Designing a minibinder against a DUF2442 protein

The target is a bacterial protein containing a DUF2442 domain, and the sequence used here may be just one domain of it.

Target sequence: MPDVTGVECLENHRLALTFEDGARRELDVTELVPFDGVFAPLRNQDYFRSVRVNSDIGTIVWPNGADFCPDVLYERSRPMGAAHAQTAGGAAARP

Starting binder, 86 residues: MKITKLEFIPLPIPGRYAYIFEDEDGKEYIVQVIVKKDIIPLYLFDAKTGFQLGAGKYLSKEDEKNLKEKALQFLKEYKEEQKKLQ

Co-folded model of the target and the binder:
């Protein structure tokens, strides 16, 4: 599984991830974890935006140490390019 | 929680190890342990939903340590076996 090398916050609890193999993928964090325990602060949007890459593991991490299994980030994310191209063109958005 | 029925799940990648187990109520969990150079991250999942859980809420420090030690032993055995194949 490729490591995460970049993270950007999208709207709500969605993230855009860049992987070491060049893939750009998106995922919705609400589909990965319940927002309780160590993940409870993720309910706060300012806290959610504090996410960073942890390059030692190849994952993302929040200040309280909450992180995700790097294999899950790749397996459960979705390719990002098609949605990006549609917004740039201004054409009808539907496949 | 109390860990019962701990069972190793073979993974095709050395340094990545998974176990399935039940708590005292019969709920199933998966733990994945990753052996990196200087660190051994451990991740816990609800086996039915696939959600990642905060392992510290569920596992004692001793259970986490034992699961990591098992993963290190599997890696050591894998490396010894590779030397014999040379």
């Amino acid at each position: 599984m490729p490591d995460v090398t970049g993270v950007e916050c999208l709207e709500n609890h969605r993230l855009a991830l860049t992987f070491e193999d060049g893939a750009r993928r998106e995922l919705d964090v609400t589909e990965l974890v319940p927002f309780d325990g160590v993940f409870a602060p993720l309910r706060n949007q300012d806290y959610f935006r504090s996410v960073r890459v942890n390059s030692d593991i190849g994952t993302i991490v929040w200040p309280n140490g909450a992180d995700f299994c790097p294999d899950v980030l790749y397996e459960r994310s979705r390719p990002m390019g098609a949605a990006h191209a549609q917004t740039a063109g201004g054409a009808a958005a539907r496949p | 929680m109390k860990i019962t029925k701990l069972e190793f799940i073979p993974l095709p990648i050395p340094g990545r190890y998974a176990y399935i187990f039940e708590d005292e109520d019969g709920k199933e969990y998966i733990v994945q342990v990753i052996v990196k150079k200087d660190i051994i991250p451990l991740y816990l999942f609800d086996a039915k939903t696939g959600f990642q859980l905060g392992a510290g809420k569920y596992l004692s420090k001793e259970d986490e340590k034992n699961l990591k030690e098992k993963a290190l032993q599997f890696l050591k055995e894998y490396k010894e076996e590779q030397k014999k194949l040379q």

The site is mostly loops and short helices. On the target it takes in D3, the stretch from E31 to P34, I57, and a run from D67 to V72, with R76 nearby. All structures and binding effects here are computed estimates that experiments would have to confirm.

Each variant is built on and compared with the template, meaning the best design so far. Changes always refer to the binder and are dropped unless the variant becomes the template.

Q: Is I39V/F51I deleterious to binding?

A: Yes, it is predicted to be deleterious. Both changes shrink loop side chains. V39 still rests on target I57, but where F51 covers target E31 through P34, I51 reaches only V33 and P34. Backbone hydrogen bonds from binder G50 to target R76 and binder Q52 to target L32 also go, suggesting a less well seated loop.

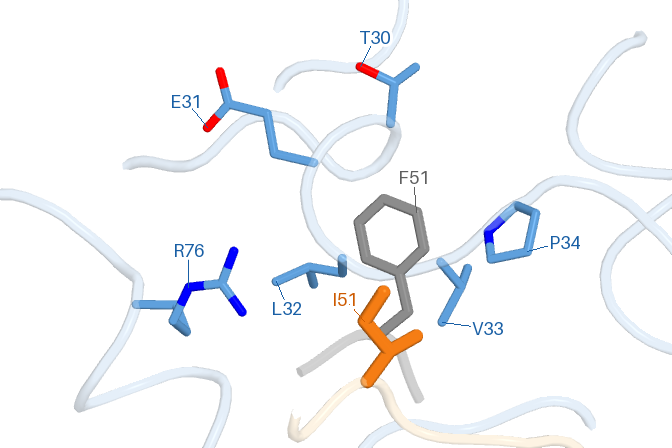
F51I beside target E31 to P34 and R76, with the old side chain gray, the new one orange and target residues blue. The close-ups each come from a single predicted structure, whose polar contacts are dashed; the description keeps to bonds found in a majority of the models.

Q: I need a binder at least as good as the template. Does K36E/Q52N clear that bar?

A: No, it is predicted to fall far short, and no reliable complex emerges. Binder K36, in a loop, forms a salt bridge with target D3 and leans on I57, so glutamate would put like charges together. Binder Q52 hydrogen-bonds to the target backbone at D67 and C69, which a shorter asparagine may not reach.

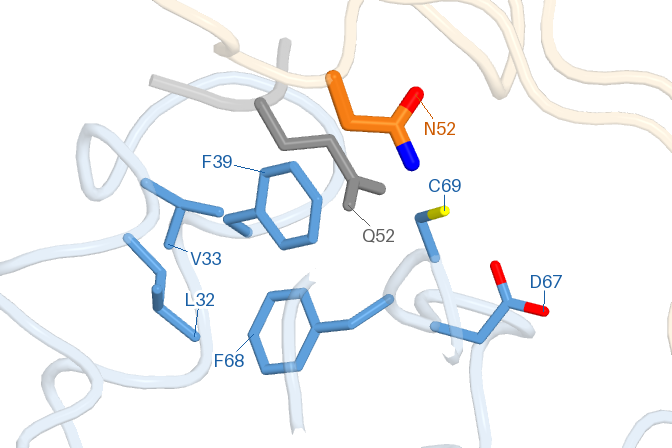
Q52N laid onto the template's pose, near target D67, F68 and C69.

Q: True or false: K36F/L53Q changes binding very little.

A: False; predicted binding deteriorates sharply, leaving the docking uncertain. Phenylalanine cannot replace the charge pairing with target D3, while the binder's loop residue L53 only grazes target F39. The lost salt bridge is a plausible cause, though the changes are not tested apart.

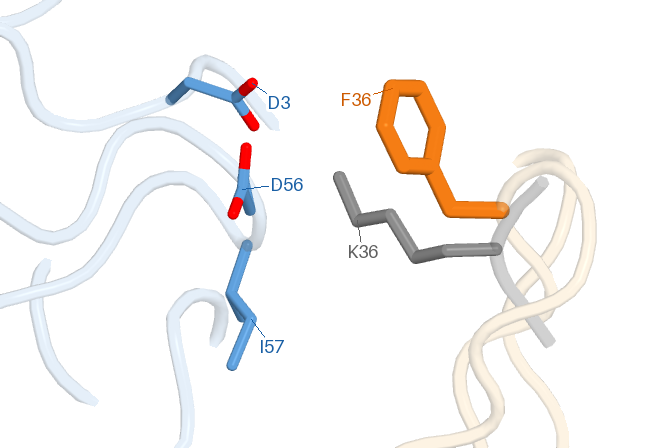
K36F laid onto the template's pose, near target D3, D56 and I57.

Q: Does Y43H/Q52S harm binding?

A: Yes, severely in the prediction, which cannot place the binder with confidence. Binder Y43 extends from the fourth strand across target F68, C69 and P70. Histidine offers that patch a smaller, more polar ring, and serine has far less reach than Q52.

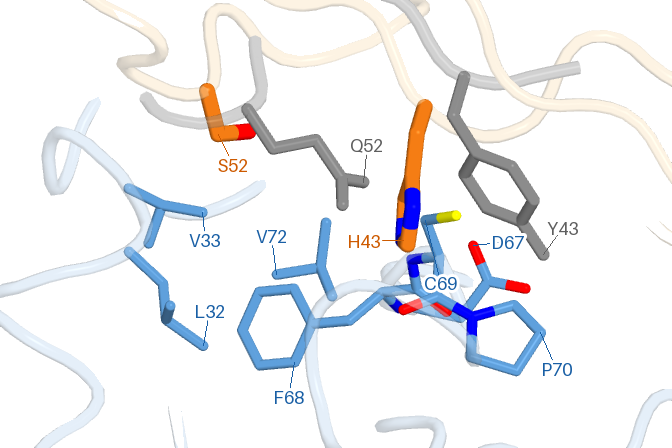
Y43H/Q52S laid onto the template's pose, near target D67 to P70.

Q: Does R16E at least match the template?

A: No, it is predicted to be far worse, with no dependable binding arrangement. R16, on the binder's second strand, lies against target D71 and forms a salt bridge with it. Reversing the charge probably turns attraction into repulsion, and this change alone is enough.

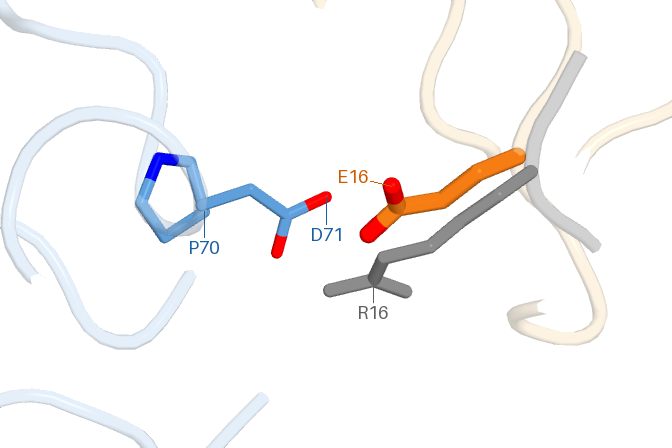
R16E laid onto the template's pose, near target P70 and D71.

Q: True or false: Q52N alone makes little difference.

A: False; modelled binding deteriorates drastically, and the complex is again unresolved. Asparagine keeps the amide but is one carbon shorter, so the reach to the backbone of target D67 and C69, while lying against F68, appears crucial. This change could account for the K36E/Q52N result by itself.

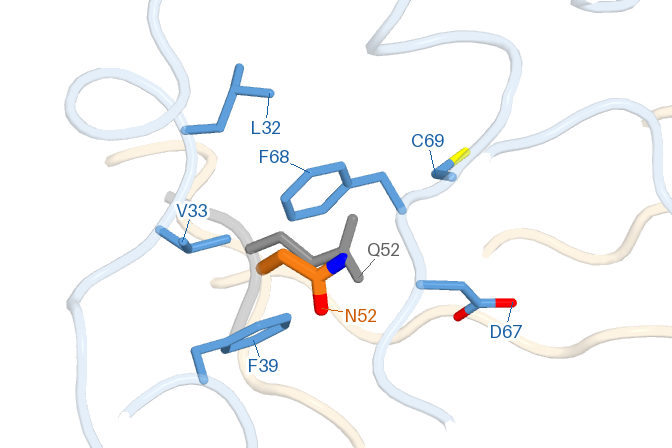
Q52N alone, laid onto the template's pose near target D67, F68 and C69.

Q: Is I13Q deleterious?

A: No; it is predicted to be advantageous, and becomes the template. In its binder loop, I13 makes no consistent contact with the target. Glutamine brings a flexible arm with a polar tip that hydrogen-bonds to the backbone of target M1, the likely source of the gain.

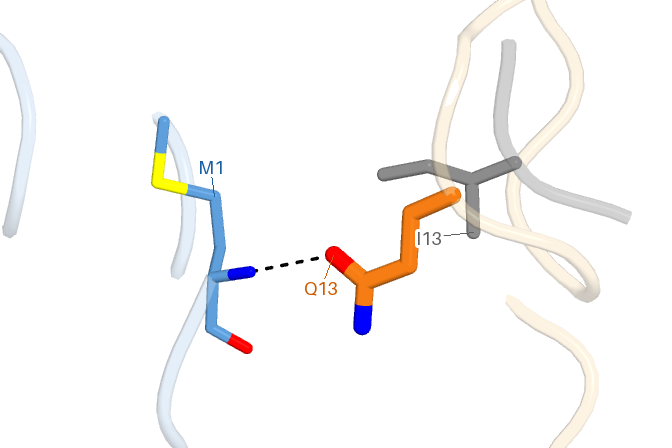
I13Q beside target M1.

Q: Does R16L/F51M clear the bar set by the template?

A: No, it falls far short in the prediction. L16 loses the salt bridge and hardly meets target D71, while M51 keeps target L32 to P34 but misses E31. The links from binder Q13 to target M1 and binder K36 to target D3 also vanish. A new contact between binder Y43 and target D67 does not appear to compensate.

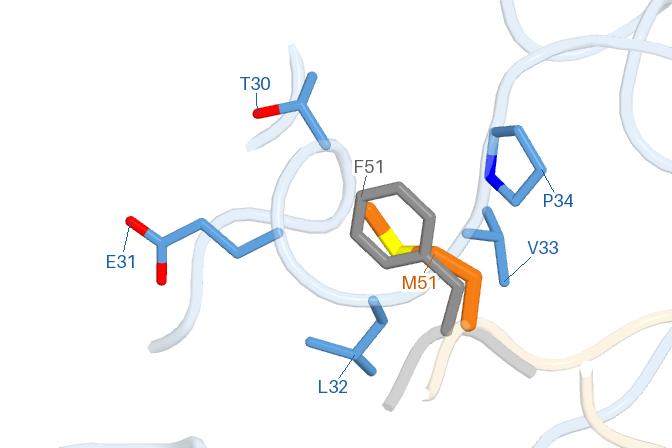
F51M beside target E31 to P34.

Q: True or false: Q13A/I34F leaves binding much the same.

A: False; computed binding deteriorates greatly. Alanine gives up the bond to target M1. On the binder's third strand, I34 sits against target P70, whereas the bulkier F34 meets C69 and D71. It may crowd its neighbors, since binder R16 stops lying against D71 and binder Q32 loses its hydrogen bond there. A salt bridge does form between binder K57 and target D36.

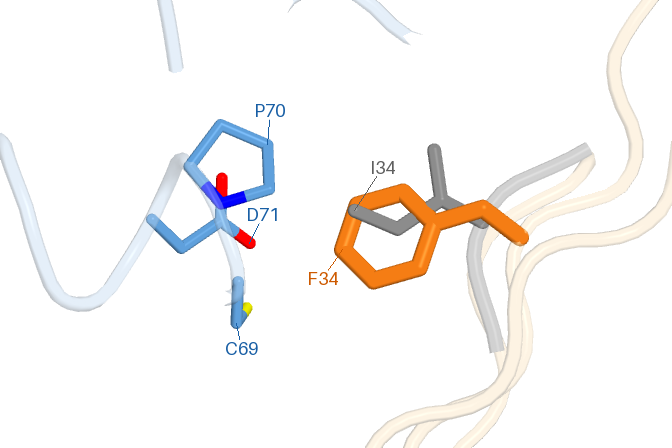
I34F beside target C69, P70 and D71.

Q: Is R16F/I39L bad for binding?

A: Yes, binding is predicted to weaken. F16 still touches target D71 but cannot pair with its charge, and L39 keeps the contact with target I57. New hydrogen bonds join binder K36 to the target's I57 backbone and binder Y43 to target D67, yet they apparently do not make up for the arginine.

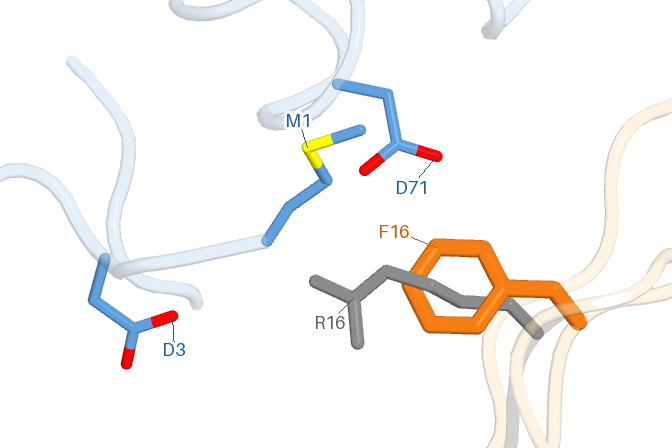
R16F beside target M1, D3 and D71.

Q: Is I30S/I39D at least as good as the template?

A: No, it is predicted to fall short. Binder position 30, on the third strand, has no lasting target contact either way, and D39 still meets target I57, so the contacts do not explain the drop. An acid may be unwelcome near target D56, or serine may support the binder's fold less well.

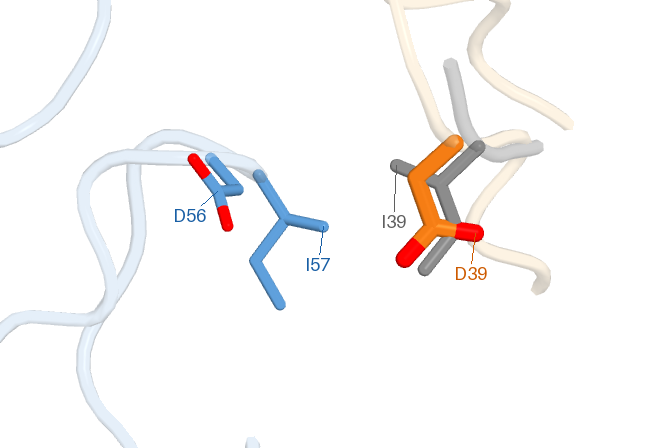
I39D beside target D56 and I57.

Q: True or false: R16Y/Q32W has little effect on binding.

A: False; predicted binding deteriorates badly, with no trustworthy placement of the binder. R16 and its third-strand neighbor Q32 both engage target D71, by salt bridge and hydrogen bond respectively. Large aromatic rings remove the positive charge and may not fit around that acid.

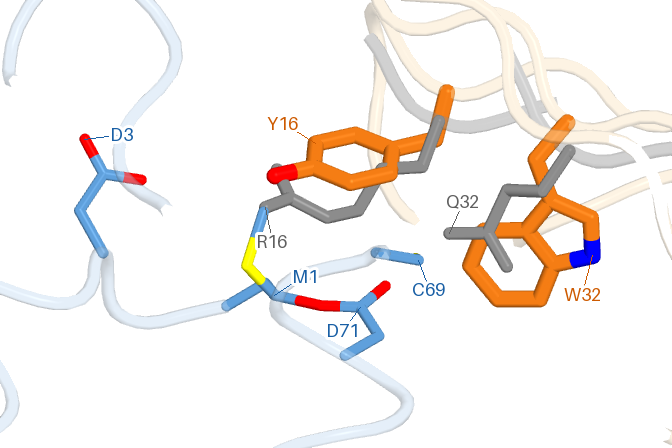
R16Y/Q32W near target M1, D3, C69 and D71.

Q: Is L11M/F51L deleterious?

A: Yes, according to the prediction. Binder loop position 11 has no regular target contact before or after, while L51 keeps only target L32 from the stretch F51 covers. The extra hydrogen bonds seen with R16F/I39L reappear, again without a net gain. The broad ring seems to suit this surface, though position 51 is never changed alone.

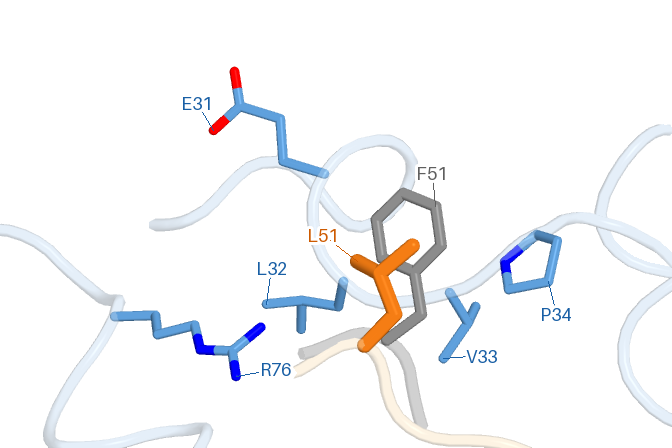
F51L beside target E31 to P34 and R76.

Q: Does I39L/P41L clear the template's bar?

A: Yes, it is predicted to surpass it, and becomes the template. On the binder's fourth strand, P41 touches only target I57, but L41 spans I57 and P70. L39 shifts from I57 to brush target D56. Binder Y43 and the backbone of binder G56 gain hydrogen bonds to target D67, while binder F51 leaves target E31 and binder Q52 loses its backbone bond to target L32. Leucine may fill the space at 41 better than proline, but neither change is isolated.

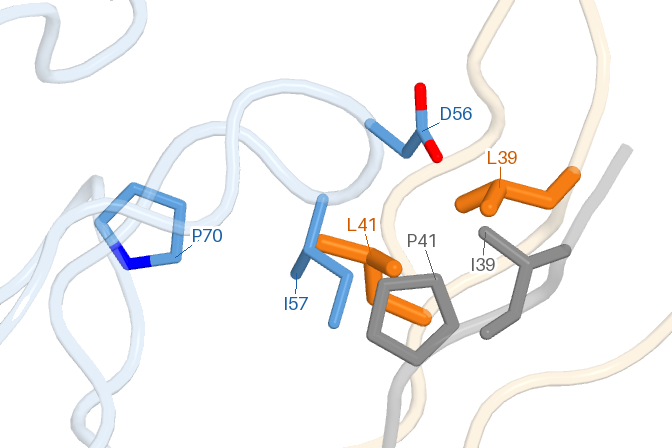
I39L/P41L beside target D56, I57 and P70.

Q: True or false: Q13L/A55L barely alters binding.

A: False; modelled binding deteriorates greatly. L13 cannot make glutamine's hydrogen bond to target M1. The binder's small loop residue A55 skims target V38 and G65 to D67, yet the larger L55 holds no steady contact, suggesting that the loop is displaced. Binder G56 loses target D67, binder L41 loses target P70 and binder Y58 leaves target I57, although the contacts with target E31 and L32 return.

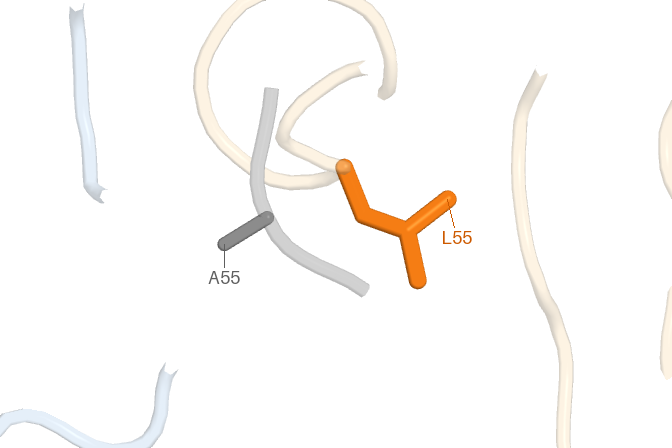
A55L with the old binder laid onto the new pose, where no target residue is close enough to draw.

Q: Is Q52R/A55R detrimental to binding?

A: Yes, strongly so in the prediction, which finds no convincing complex. Arginine might seem a natural partner for target D67, but Q52 bonds to the backbone there, and A55 probably has little room. Bulk and geometry may matter more than charge in this loop.

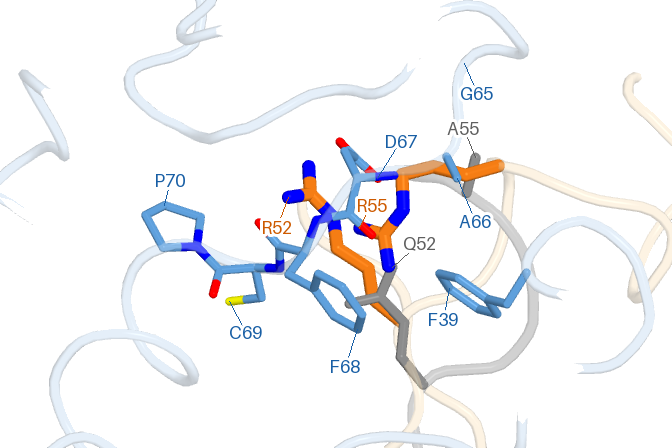
Q52R/A55R laid onto the template's pose, near target F39 and G65 to P70.

Q: Does Y43E/Y58E hold up against the template?

A: No, it is predicted to fall far short, and its docking is unclear. Both binder tyrosines hydrogen-bond to target D67, with Y43 covering target D67 to P70 and Y58, on the fifth strand, resting against target I57. Glutamates remove the rings and would bring negative charge up to an acid.

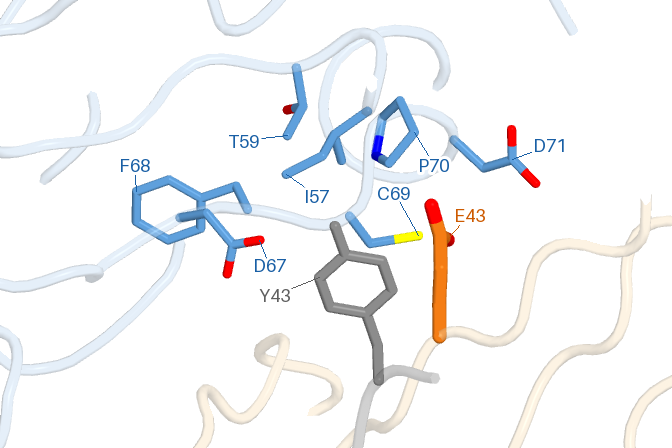
Y43E laid onto the template's pose, near target I57 and D67 to D71.

Q: True or false: Q32H/K70N changes binding very little.

A: False; predicted binding improves, and this variant becomes the template. H32 keeps the hydrogen bond to target D71, position 70 in the binder's helix makes no stable target contact before or after, and binder L41 loses target P70. These contacts do not account for the gain, which could come from either change.

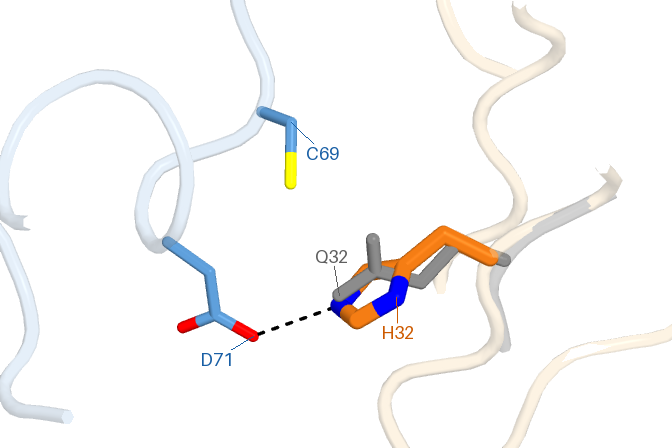
Q32H beside target C69 and D71.

Q: Is H32T/Q52V deleterious?

A: Yes, and the predicted loss is large. T32 no longer reaches target D71. V52 nestles against target V33, F39 and F68 and restores the backbone bond to L32, but its side chain cannot hydrogen-bond to target D67 or C69. Binder F45 also loses target C69. Added nonpolar contact seems a poor trade for those polar anchors.

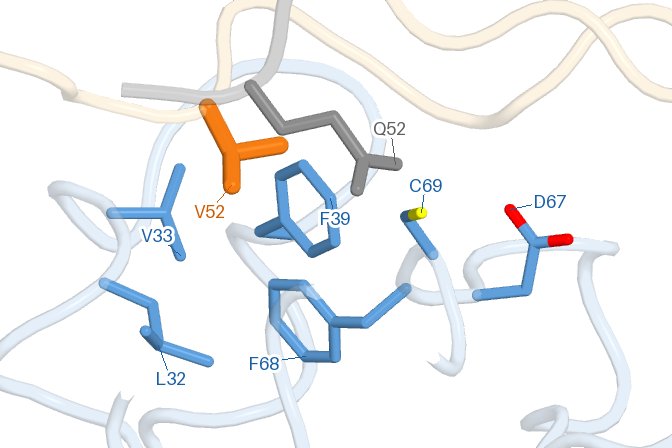
Q52V beside target L32, V33, F39 and D67 to C69.

The best design carries I13Q/Q32H/I39L/P41L/K70N. It is predicted to bind far better than the start, with a confidently modelled interface.

Final sequence: MKITKLEFIPLPQPGRYAYIFEDEDGKEYIVHVIVKKDLILLYLFDAKTGFQLGAGKYLSKEDEKNLKENALQFLKEYKEEQKKLQ

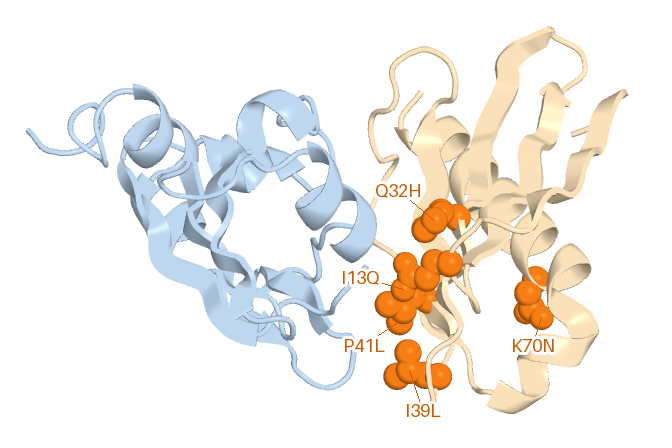
The final complex, with the target pale blue, the binder pale orange and side chains that differ from the start as orange spheres.

The predictions favor precise polar anchors on the binder. The clearest are R16, pairing with target D71, and Q52, long enough to reach the target backbone at D67 and C69. Glutamine at 13 adds a bond to the backbone of target M1. Evidence from paired changes also supports a hydrogen-bonding side chain such as histidine at 32 for target D71, and lysine at 36 for target D3.

Around these anchors, the models favor aromatic and nonpolar cover from the binder: F51 over target L32 to P34, Y43 and Y58 around target D67, I34 against target P70, and leucines at 39 and 41 against target I57. Binder F45, never varied, covers target C69 and V72. The predictions argue against acids facing the target's aspartates, against replacing R16 or Q52, and, less certainly, against extra bulk at binder positions 34 and 55.